# Side-chain replacements in an antibody Fv against translation initiation factor 1A

The target was translation initiation factor 1A from Haloarcula marismortui.

Target sequence: MSDNDSRKNLRMPEEDEVFAVVMDMLGANRVKVRCMDGVERTARIPGKMQKRIWIREDDVVLVEPWDWQDEKADITWRYEKQDADQLREEGHIQE

Starting Fv, numbered sequentially along each chain: VH: QVQLVQSGAEVKKPGASVKVSCKAFGYTKINHYIHWVRQAPGQGLEWVGWIYFYNGETNYAQKFQGRVTMTRDTSISTAYMELSRLRSDDTAVYYCAREARVYKPLFIWGQGTMVTVSS VL: DIQMTQSPSSVSASVGDRVTIACRASESISRLLNWYQQRPGKAPQLLIYAARILRSGVPSRFSGSGSGTDFTLTINSLQPEDFATYYCQQNGNSPYTFGGGTKLEIK

Here is the predicted structure of the unmutated complex.
């Protein structure tokens, strides 16, 4: 931890990213997500992430919707529980 | 990283039309809103409208309704704003800006296009 | 249309000062308020969105607060590069109107 940077903040979405909650595991490295822009998407877990991160139902993630297939997305980040709790407390995740 | 590059400055006479372009470079997407915002010399920012790049849907501020037309060409990643029946008070820098997906602020801005309307 | 009233219209301050800029909406916009910084001769740049969220890369000396109709932008420990004009904008209801701007001049 960079202990000299107490303002080190929760990762916020880049321009093309949206918050989402994992609803279902679909197999084949895909999950169904409810995105905070109001769209349900099938999101893929990228190969590099699959090797390092376990994604479960109810996780809060960032996704990047696909071009021309807006109902699909790639997961770009998974929040740890503490960070996901902070996002909910601050009202970023609608239940 | 996306960059918006706008067409060059224009000098027009009252009553003419102007068409400003806004081309996206980088990892461009089509499921985004492009907004147009203008700024008269020494003045504040004024929202003109948006176009949804995917399907061409538009929304204009009432002040510009009937004089502004926003279009796009997805094949060259370019949005356009045309303003007709120009008046001297249309003299301004015209900016395009791309909306972010979350909370929808104007996240990426073009460099601006100066449009001068003089008799 | 929602009117955005921004105050003050200009402020002169020294490096190291704390500056507060106010923005008032004519009706409730919840947290749907953005702050932009515009340096002379440049396009505006997003600073803060949803009233309080700093864009990635914005220094922590910038903060936003408010909800409903009353919002503030605060700059703690003013730096020379903060010389600019600041605009609020509501994006709760079309047309997405801007405040009149606040010009910050560094002594």
């Amino acid at each position: 931890m960079s202990d000299n940077d107490s303002r080190k903040n929760l990762r916020m979405p880049e321009e093309d990213e949206v918050f989402a909650v994992v609803m279902d595991m679909l197999g084949a490295n895909r999950v169904k997500v409810r995105c905070m822009d109001g769209v349900e998407r099938t999101a893929r877990i990228p190969g590099k992430m699959q090797k390092r991160i376990w994604i479960r139902e109810d996780d809060v993630v960032l996704v990047e919707p696909w071009d021309w297939q807006d109902e699909k997305a790639d997961i770009t980040w998974r929040y740890e529980k503490q960070d996901a709790d902070q996002l909910r407390e601050e009202g970023h995740i609608q239940e | 990283q996306v960059q918006l590059v706008q067409s060059g400055a224009e000098v027009k006479k009252p009553g003419a039309s102007v068409k400003v372009s806004c081309k996206a470079f980088g990892y461009t997407k089509i499921n985004h809103y492009i907004h147009w915002v203008r700024q008269a010399p020494g003045q504040g920012l004024e929202w003109v409208g948006w176009i949804y790049f995917y399907n061409g849907e538009t929304n204009y501020a009432q002040k510009f309704q009937g004089r502004v037309t926003m279009t796009r060409d997805t094949s060259i990643s370019t949005a356009y704003m045309e303003l007709s029946r120009l008046r001297s008070d249309d003299t301004a820098v015209y900016y395009c800006a791309r909306e972010a997906r979350v909370y929808k602020p104007l996240f990426i801005w073009g460099q601006g296009t100066m449009v001068t309307v003089s008799s | 249309d929602i009117q955005m009233t921004q105050s003050p219209s200009s402020v002169s301050a020294s490096v190291g000062d704390r500056v507060t800029i106010a923005c008032r909406a004519s009706e409730s916009i919840s947290r749907l308020l953005n702050w932009y910084q515009q340096r002379p001769g440049k396009a505006p740049q997003l600073l803060i969105y949803a009233a309080r969220i700093l864009r990635s890369g914005v220094p922590s000396r910038f903060s936003g607060s408010g909800s409903g109709t009353d919002f503030t932008l605060t700059i703690n420990s003013l730096q020379p590069e903060d010389f600019a004009t600041y605009y609020c904008q509501q994006n709760g209801n079309s047309p997405y109107t801007f405040g009149g701007g606040t010009k910050l001049e560094i002594k």

All structures and effects on binding were computed predictions, not measurements.

## 1. VH Ala100→Tyr

VH Ala100, in CDR-H3, rested against target Glu15. With tyrosine there, predicted affinity was far lower than that of the starting design. The mutant could not be placed reliably on the target, possibly because the site had no room for a ring.

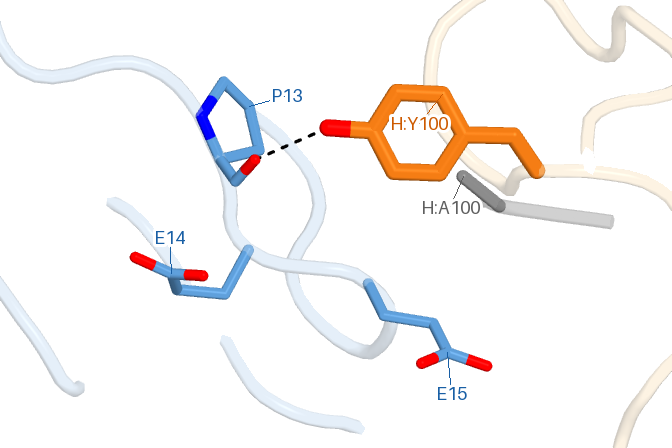
VH Ala100→Tyr near target Pro13, Glu14 and Glu15, with the old side chain gray, the new one orange and target residues blue. Throughout, dashed lines are the polar contacts of just the one model drawn; the text counts only contacts that most of the models share.

## 2. VH Arg101→His

VH Arg101 shared a main-chain hydrogen bond with target Glu15, lay against Asp16 and Pro65, and formed a salt bridge with Asp70, though close to the positive Arg41. Histidine lowered predicted affinity sharply and left no dependable pose. Shorter and mostly neutral, it probably complemented this acidic patch poorly.

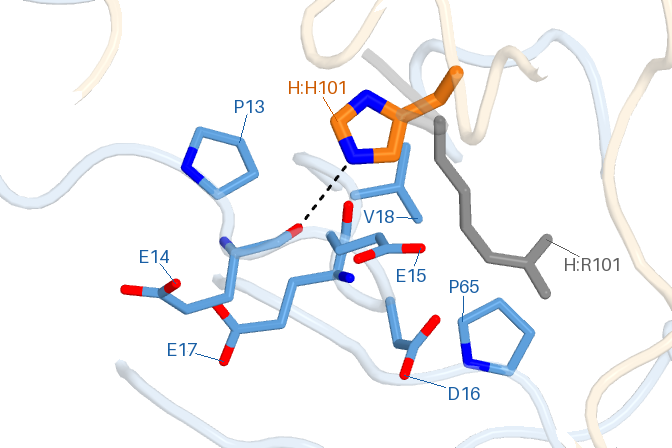
VH Arg101→His with target Glu15, Asp16 and Pro65.

## 3. VH Arg101→Tyr

The same arginine, spanning target Glu15, Asp16, Pro65 and Asp70, became tyrosine. Predicted affinity was lower. The binding geometry was uncertain, but a large polar ring apparently could not stand in for a flexible cation.

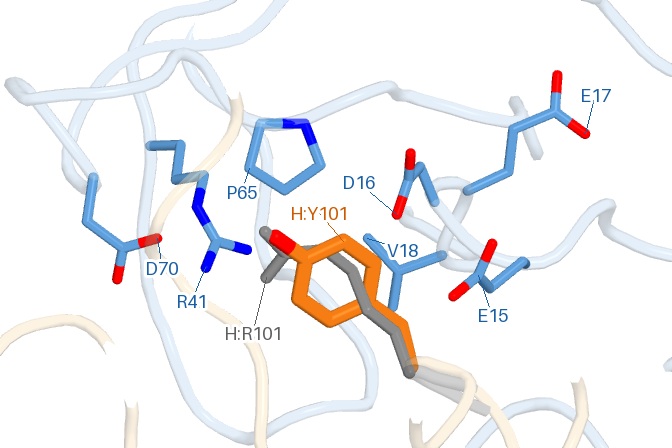
VH Arg101→Tyr with target Asp16, Arg41, Pro65 and Asp70.

## 4. VH Lys29→His and VH Phe107→His

In CDR-H1, VH Lys29 paired with target Glu64, touched Asp16 and hydrogen-bonded to the Pro65 backbone. VH Phe107, in CDR-H3, lay against target Glu15. The double mutant had far lower predicted affinity and no reliable pose. Loss of the lysine's charge was a plausible cause, but the two replacements were not separated.

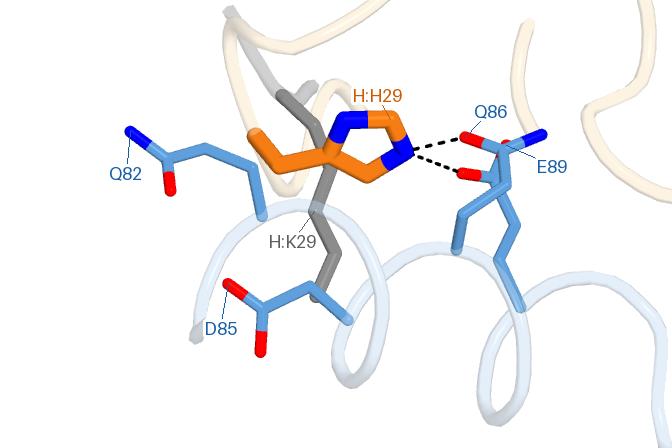
VH Lys29→His with target Gln82, Asp85, Gln86 and Glu89, the earlier binder superimposed on the mutant's pose.

## 5. VL Arg31→Lys

VL Arg31, in CDR-L1, hydrogen-bonded to the backbone of target Glu90. Predicted affinity was essentially unchanged with lysine, and the starting design remained the running best. The lysine made no lasting contact, but among several shifts elsewhere, VL Arg52 took up a bond to the same backbone and may have compensated.

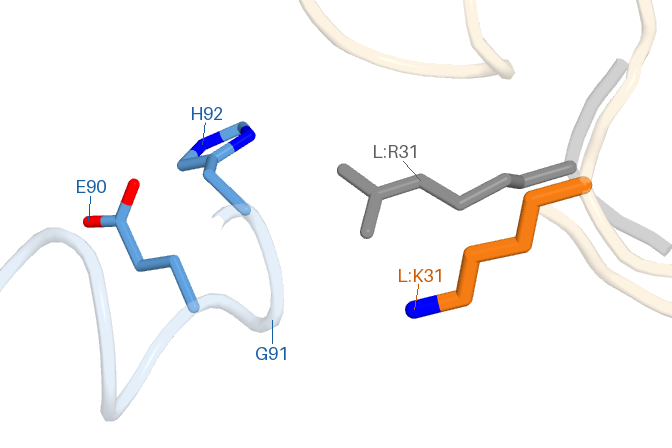
VL Arg31→Lys near target Glu90, Gly91 and His92.

## 6. VH Asn31→Arg

VH Asn31, in CDR-H1, only grazed target Trp66, Asp67, Trp68 and Asp70. Arginine gave higher predicted affinity, and this mutant became the running best. The new residue formed hydrogen bonds with target Asp67 and reached Asp70. Its length and charge probably suited this acidic loop, outweighing the loss of the VH Tyr54 contact with target Trp68 and the VH Arg101 salt bridge to target Asp70.

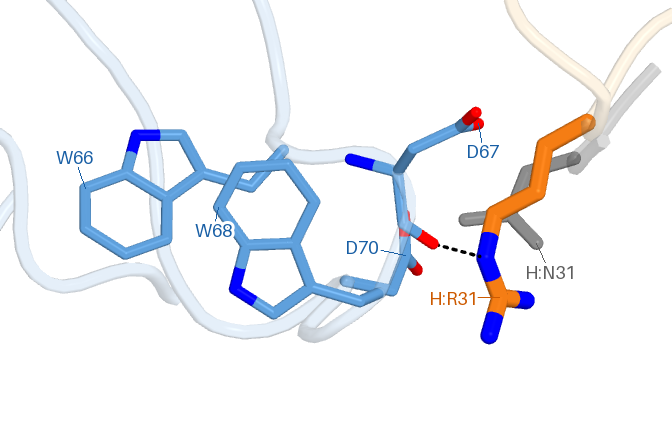
VH Asn31→Arg beside target Trp66, Asp67, Trp68 and Asp70.

## 7. VH Thr28→His and VH Arg101→Tyr

VH Thr28 brushed target Asp67, while VH Arg101 bonded to the target's Glu15 backbone and touched Asp16, Val18 and Pro65. Together the replacements lowered predicted affinity. VH His28 stayed marginal, and VH Tyr101 kept both the backbone bond and the packing, although VH Ile108 lost touch with target Glu15. As in mutant 3, the missing positive charge may have mattered.

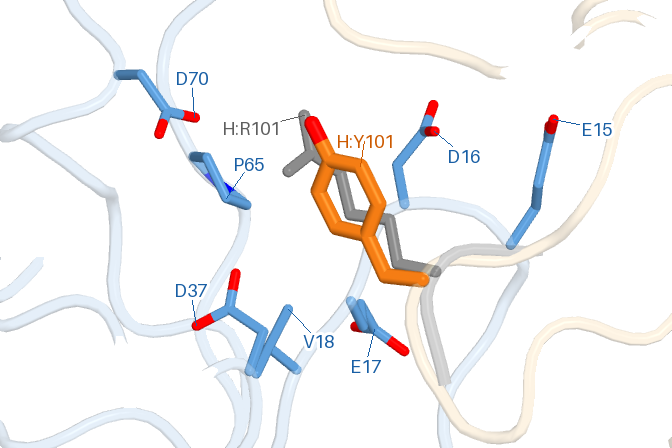
VH Arg101→Tyr with target Glu15, Asp16, Val18 and Pro65.

## 8. VH Tyr103→Gln

VH Tyr103, in CDR-H3, lay against target His92 and hydrogen-bonded to it. Predicted affinity fell steeply with glutamine, and the complex was poorly defined. Since glutamine can also form hydrogen bonds, the ring's surface and reach were probably what counted.

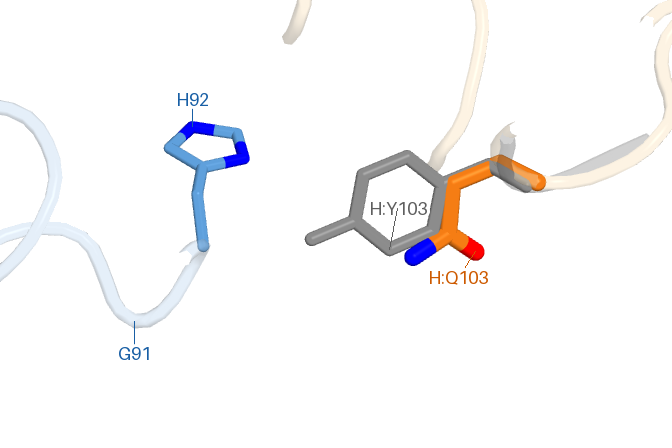
VH Tyr103→Gln near target Gly91 and His92.

## 9. VL Arg31→Tyr

In the running best, VL Arg31 made only glancing contact with target Glu90. Tyrosine left predicted affinity about level and was not kept. Like lysine, it found no steady partner, suggesting that this position contributed little.

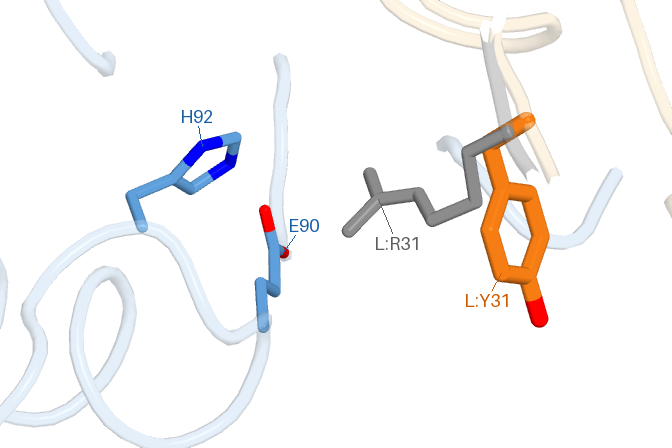
VL Arg31→Tyr near target Glu90 and His92.

## 10. VH Lys29→Tyr

VH Lys29 still held target Glu64 and the Pro65 backbone, and touched Asp16 and Asp67. This single replacement made predicted affinity far lower. No trustworthy pose emerged, consistent with a need for the lysine's ammonium group among these carboxylates.

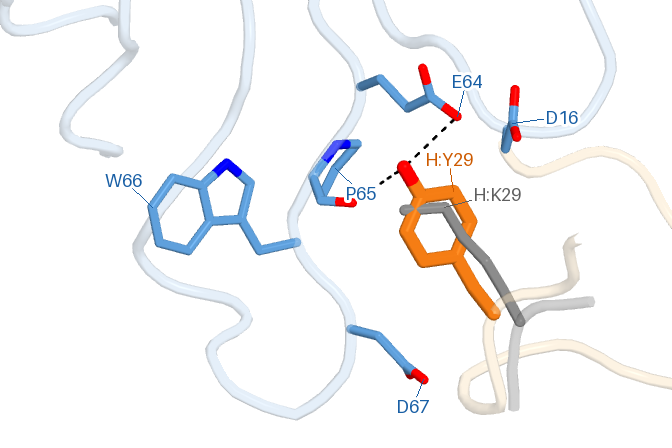
VH Lys29→Tyr with target Asp16, Glu64, Pro65 and Asp67.

## 11. VH Ala100→Trp and VL Arg31→His

VH Ala100 sat against target Glu15, and VL Arg31 skimmed target Glu90. Far lower predicted affinity followed, with the binder's placement unresolved. Crowding at VH position 100 was the likelier cause, given mutant 1 and the earlier tolerance at VL position 31, but neither replacement was tested alone.

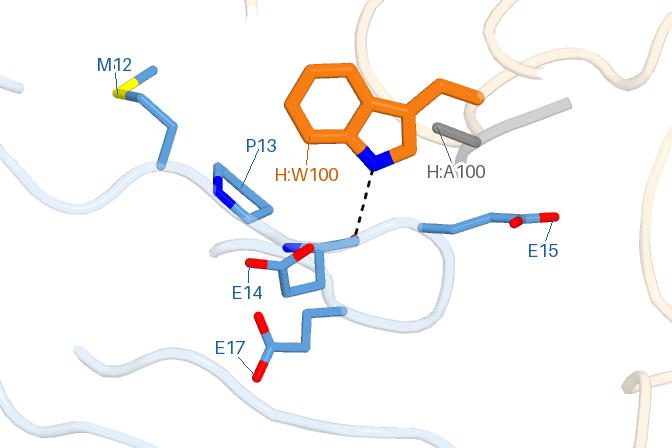
VH Ala100→Trp near target Pro13, Glu14 and Glu15.

## 12. VH Lys104→Arg and VH Phe107→Tyr

Within CDR-H3, VH Lys104 had no stable target contact, whereas VH Phe107 touched target Glu14 and Glu15. Predicted affinity was slightly higher, and both replacements entered the running best. VH Arg104 remained unengaged, and VH Tyr107 stayed against target Glu15. Elsewhere, VH Arg31 gained contact with target Trp68, and VH Arg101 bonded to the target's Trp66 backbone. The small gain could not be assigned to either replacement.

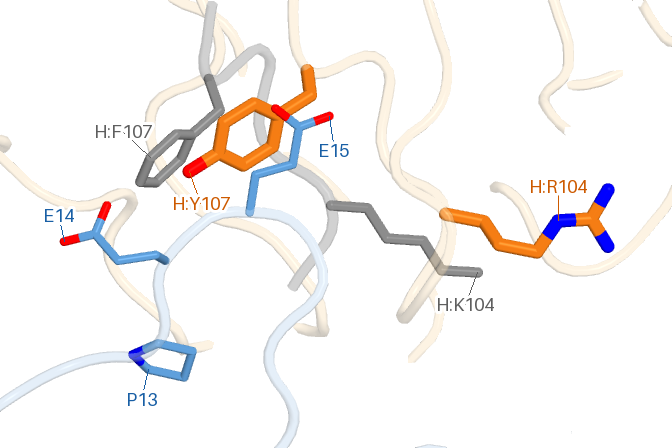
VH Lys104→Arg and VH Phe107→Tyr with target Pro13, Glu14 and Glu15.

## 13. VH Arg101→Asp

VH Arg101 now engaged target Asp16 and the backbones of Pro65 and Trp66. Reversing its charge lowered predicted affinity. The binder adopted a different pose, with the aspartate against target Leu10 and Gln86 and backbone-bonded to the similarly charged Glu90. Repulsion from the original acidic patch may have driven the shift.

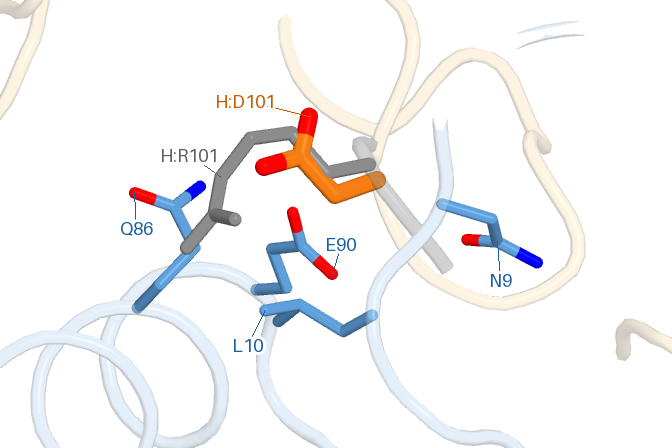
VH Arg101→Asp with target Asn9, Leu10, Gln86 and Glu90, the earlier binder superimposed on the mutant's pose.

## 14. VL Leu54→Arg

VL Leu54, in CDR-L2, scarcely reached target Met12. The arginine mutant had higher predicted affinity and became the running best. Its longer side chain lay against target Met12 and formed a salt bridge with Glu90, so both reach and charge probably helped. VL Arg52 also came into contact with target Gly91.

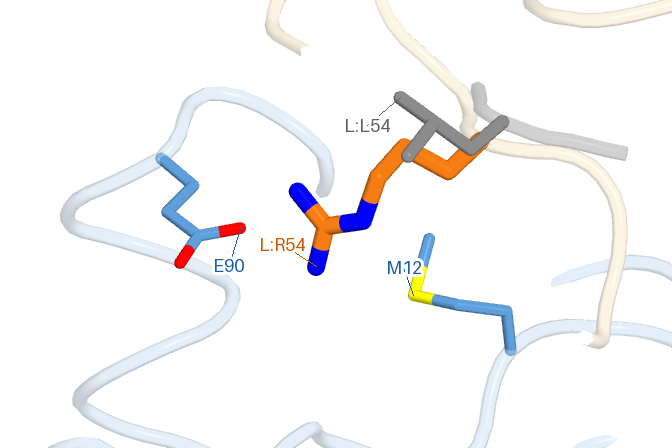
VL Leu54→Arg with target Met12 and Glu90.

## 15. VL Arg52→Ile

VL Arg52, also in CDR-L2, touched target Gly91 without forming an ion pair. Isoleucine raised predicted affinity slightly and was carried forward. It contacted both target Gly91 and His92, perhaps fitting this loop more snugly. However, VL Arg54 lost its contacts with target Met12 and Glu90, so the contacts only partly explained the gain.

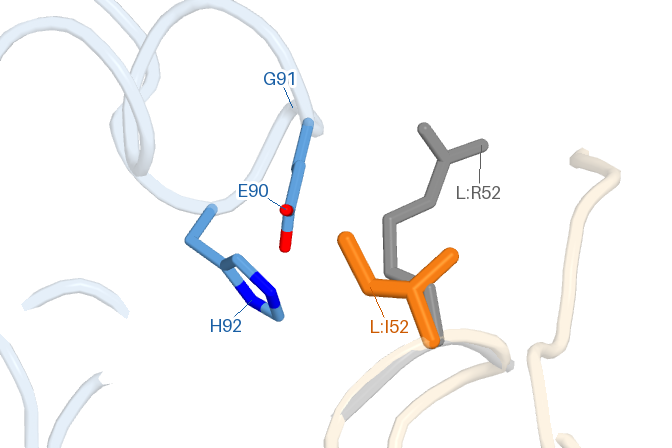
VL Arg52→Ile near target Glu90, Gly91 and His92.

## 16. VL Arg31→Gln and VL Ile53→Ser

VL Arg31 now bonded to the backbone of target Gly91, and VL Ile53 nestled among target Pro13, Phe19 and His92. Predicted affinity was far lower for the pair. VL Gln31 hydrogen-bonded to target Gln94, VL Ser53 merely grazed target His92, and VH Arg101 lost its salt bridge to target Asp16. Loss of the isoleucine's nonpolar packing was the likeliest cause, though it was not isolated.

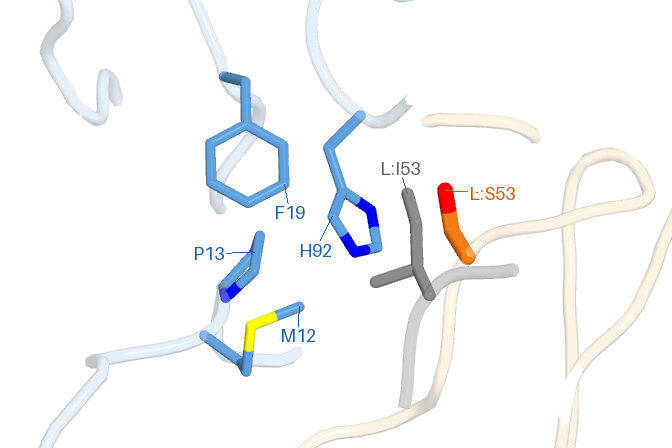
VL Ile53→Ser with target Met12, Pro13, Phe19 and His92.

## 17. VL Ser56→Tyr

VL Ser56, in CDR-L2, hydrogen-bonded to target Glu14. Tyrosine made no appreciable difference to predicted affinity and was not retained. Its ring lay against target Pro13 and Glu14, apparently trading a hydrogen bond for packing of similar value.

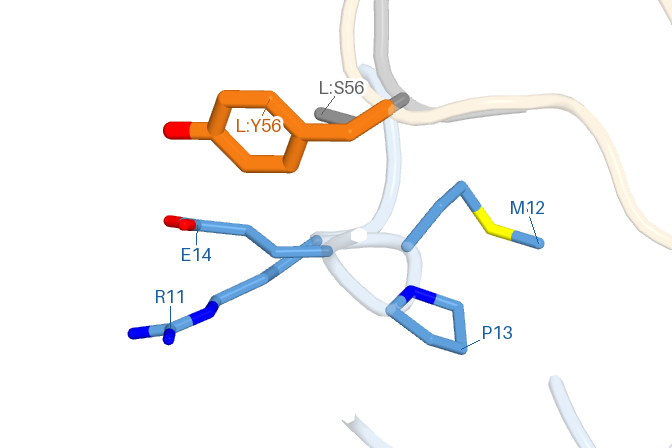
VL Ser56→Tyr near target Pro13 and Glu14.

## 18. VH Arg98→Asn

VH Arg98, at the base of CDR-H3, formed a salt bridge with target Glu15. With asparagine, predicted affinity was lower. The short, neutral side chain hardly reached that glutamate, and VH Arg101 switched its pairing from target Asp16 to Asp67 and Asp70. The new ion pairs seemingly did not make up for those lost.

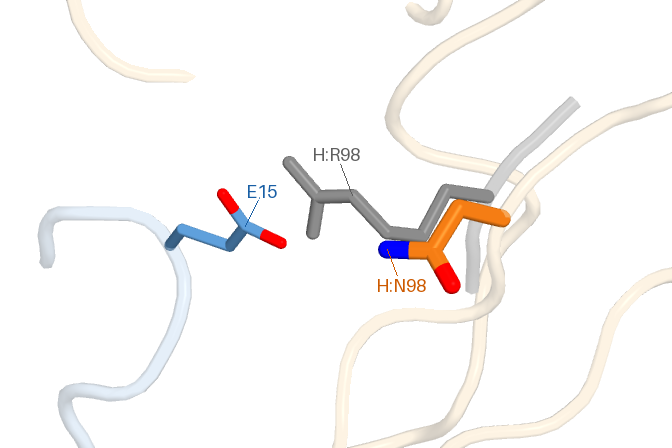
VH Arg98→Asn beside target Glu15.

## The final design and what the predictions favored

The best design overall was mutant 15, which carried VH Asn31→Arg, Lys104→Arg and Phe107→Tyr with VL Arg52→Ile and Leu54→Arg. Its predicted affinity was far higher than at the start, although the interface was modelled with only moderate confidence.

Final sequence: VH: QVQLVQSGAEVKKPGASVKVSCKAFGYTKIRHYIHWVRQAPGQGLEWVGWIYFYNGETNYAQKFQGRVTMTRDTSISTAYMELSRLRSDDTAVYYCAREARVYRPLYIWGQGTMVTVSS VL: DIQMTQSPSSVSASVGDRVTIACRASESISRLLNWYQQRPGKAPQLLIYAAIIRRSGVPSRFSGSGSGTDFTLTINSLQPEDFATYYCQQNGNSPYTFGGGTKLEIK

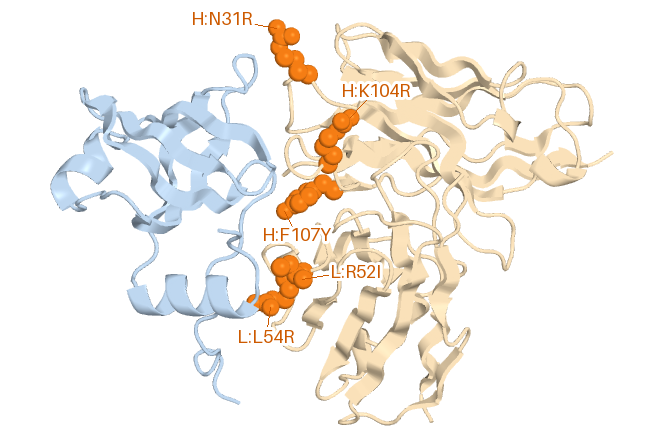
The final complex, with the target pale blue, the binder pale orange and the side chains that differ from the start as orange spheres.

The predictions favored long, positive side chains facing the target's acidic surface: VH Lys29 at target Glu64, VH Arg98 at target Glu15, VH Arg101 at target Asp16, and VH Arg31 along target Asp67 and Trp68. Arginine was also preferred to leucine at VL position 54, although its salt bridge did not persist.

Nonpolar and aromatic side chains supplied the packing. VL Ile53 covered target Pro13, Phe19 and His92, VL Ile52 met target Gly91 and His92, and VH Tyr107 lay against target Glu15. VH Tyr103 ended up on target Val18, Met36 and Asp37, beside VH Val102, which was never varied. VL positions 31 and 56 tolerated the single replacements tried, without gain.

The predictions argued against removing the positive charge at VH positions 29, 98 or 101, placing a large ring at VH position 100, or giving up the ring at VH position 103. Less certainly, they also disfavored a small polar residue at VL position 53.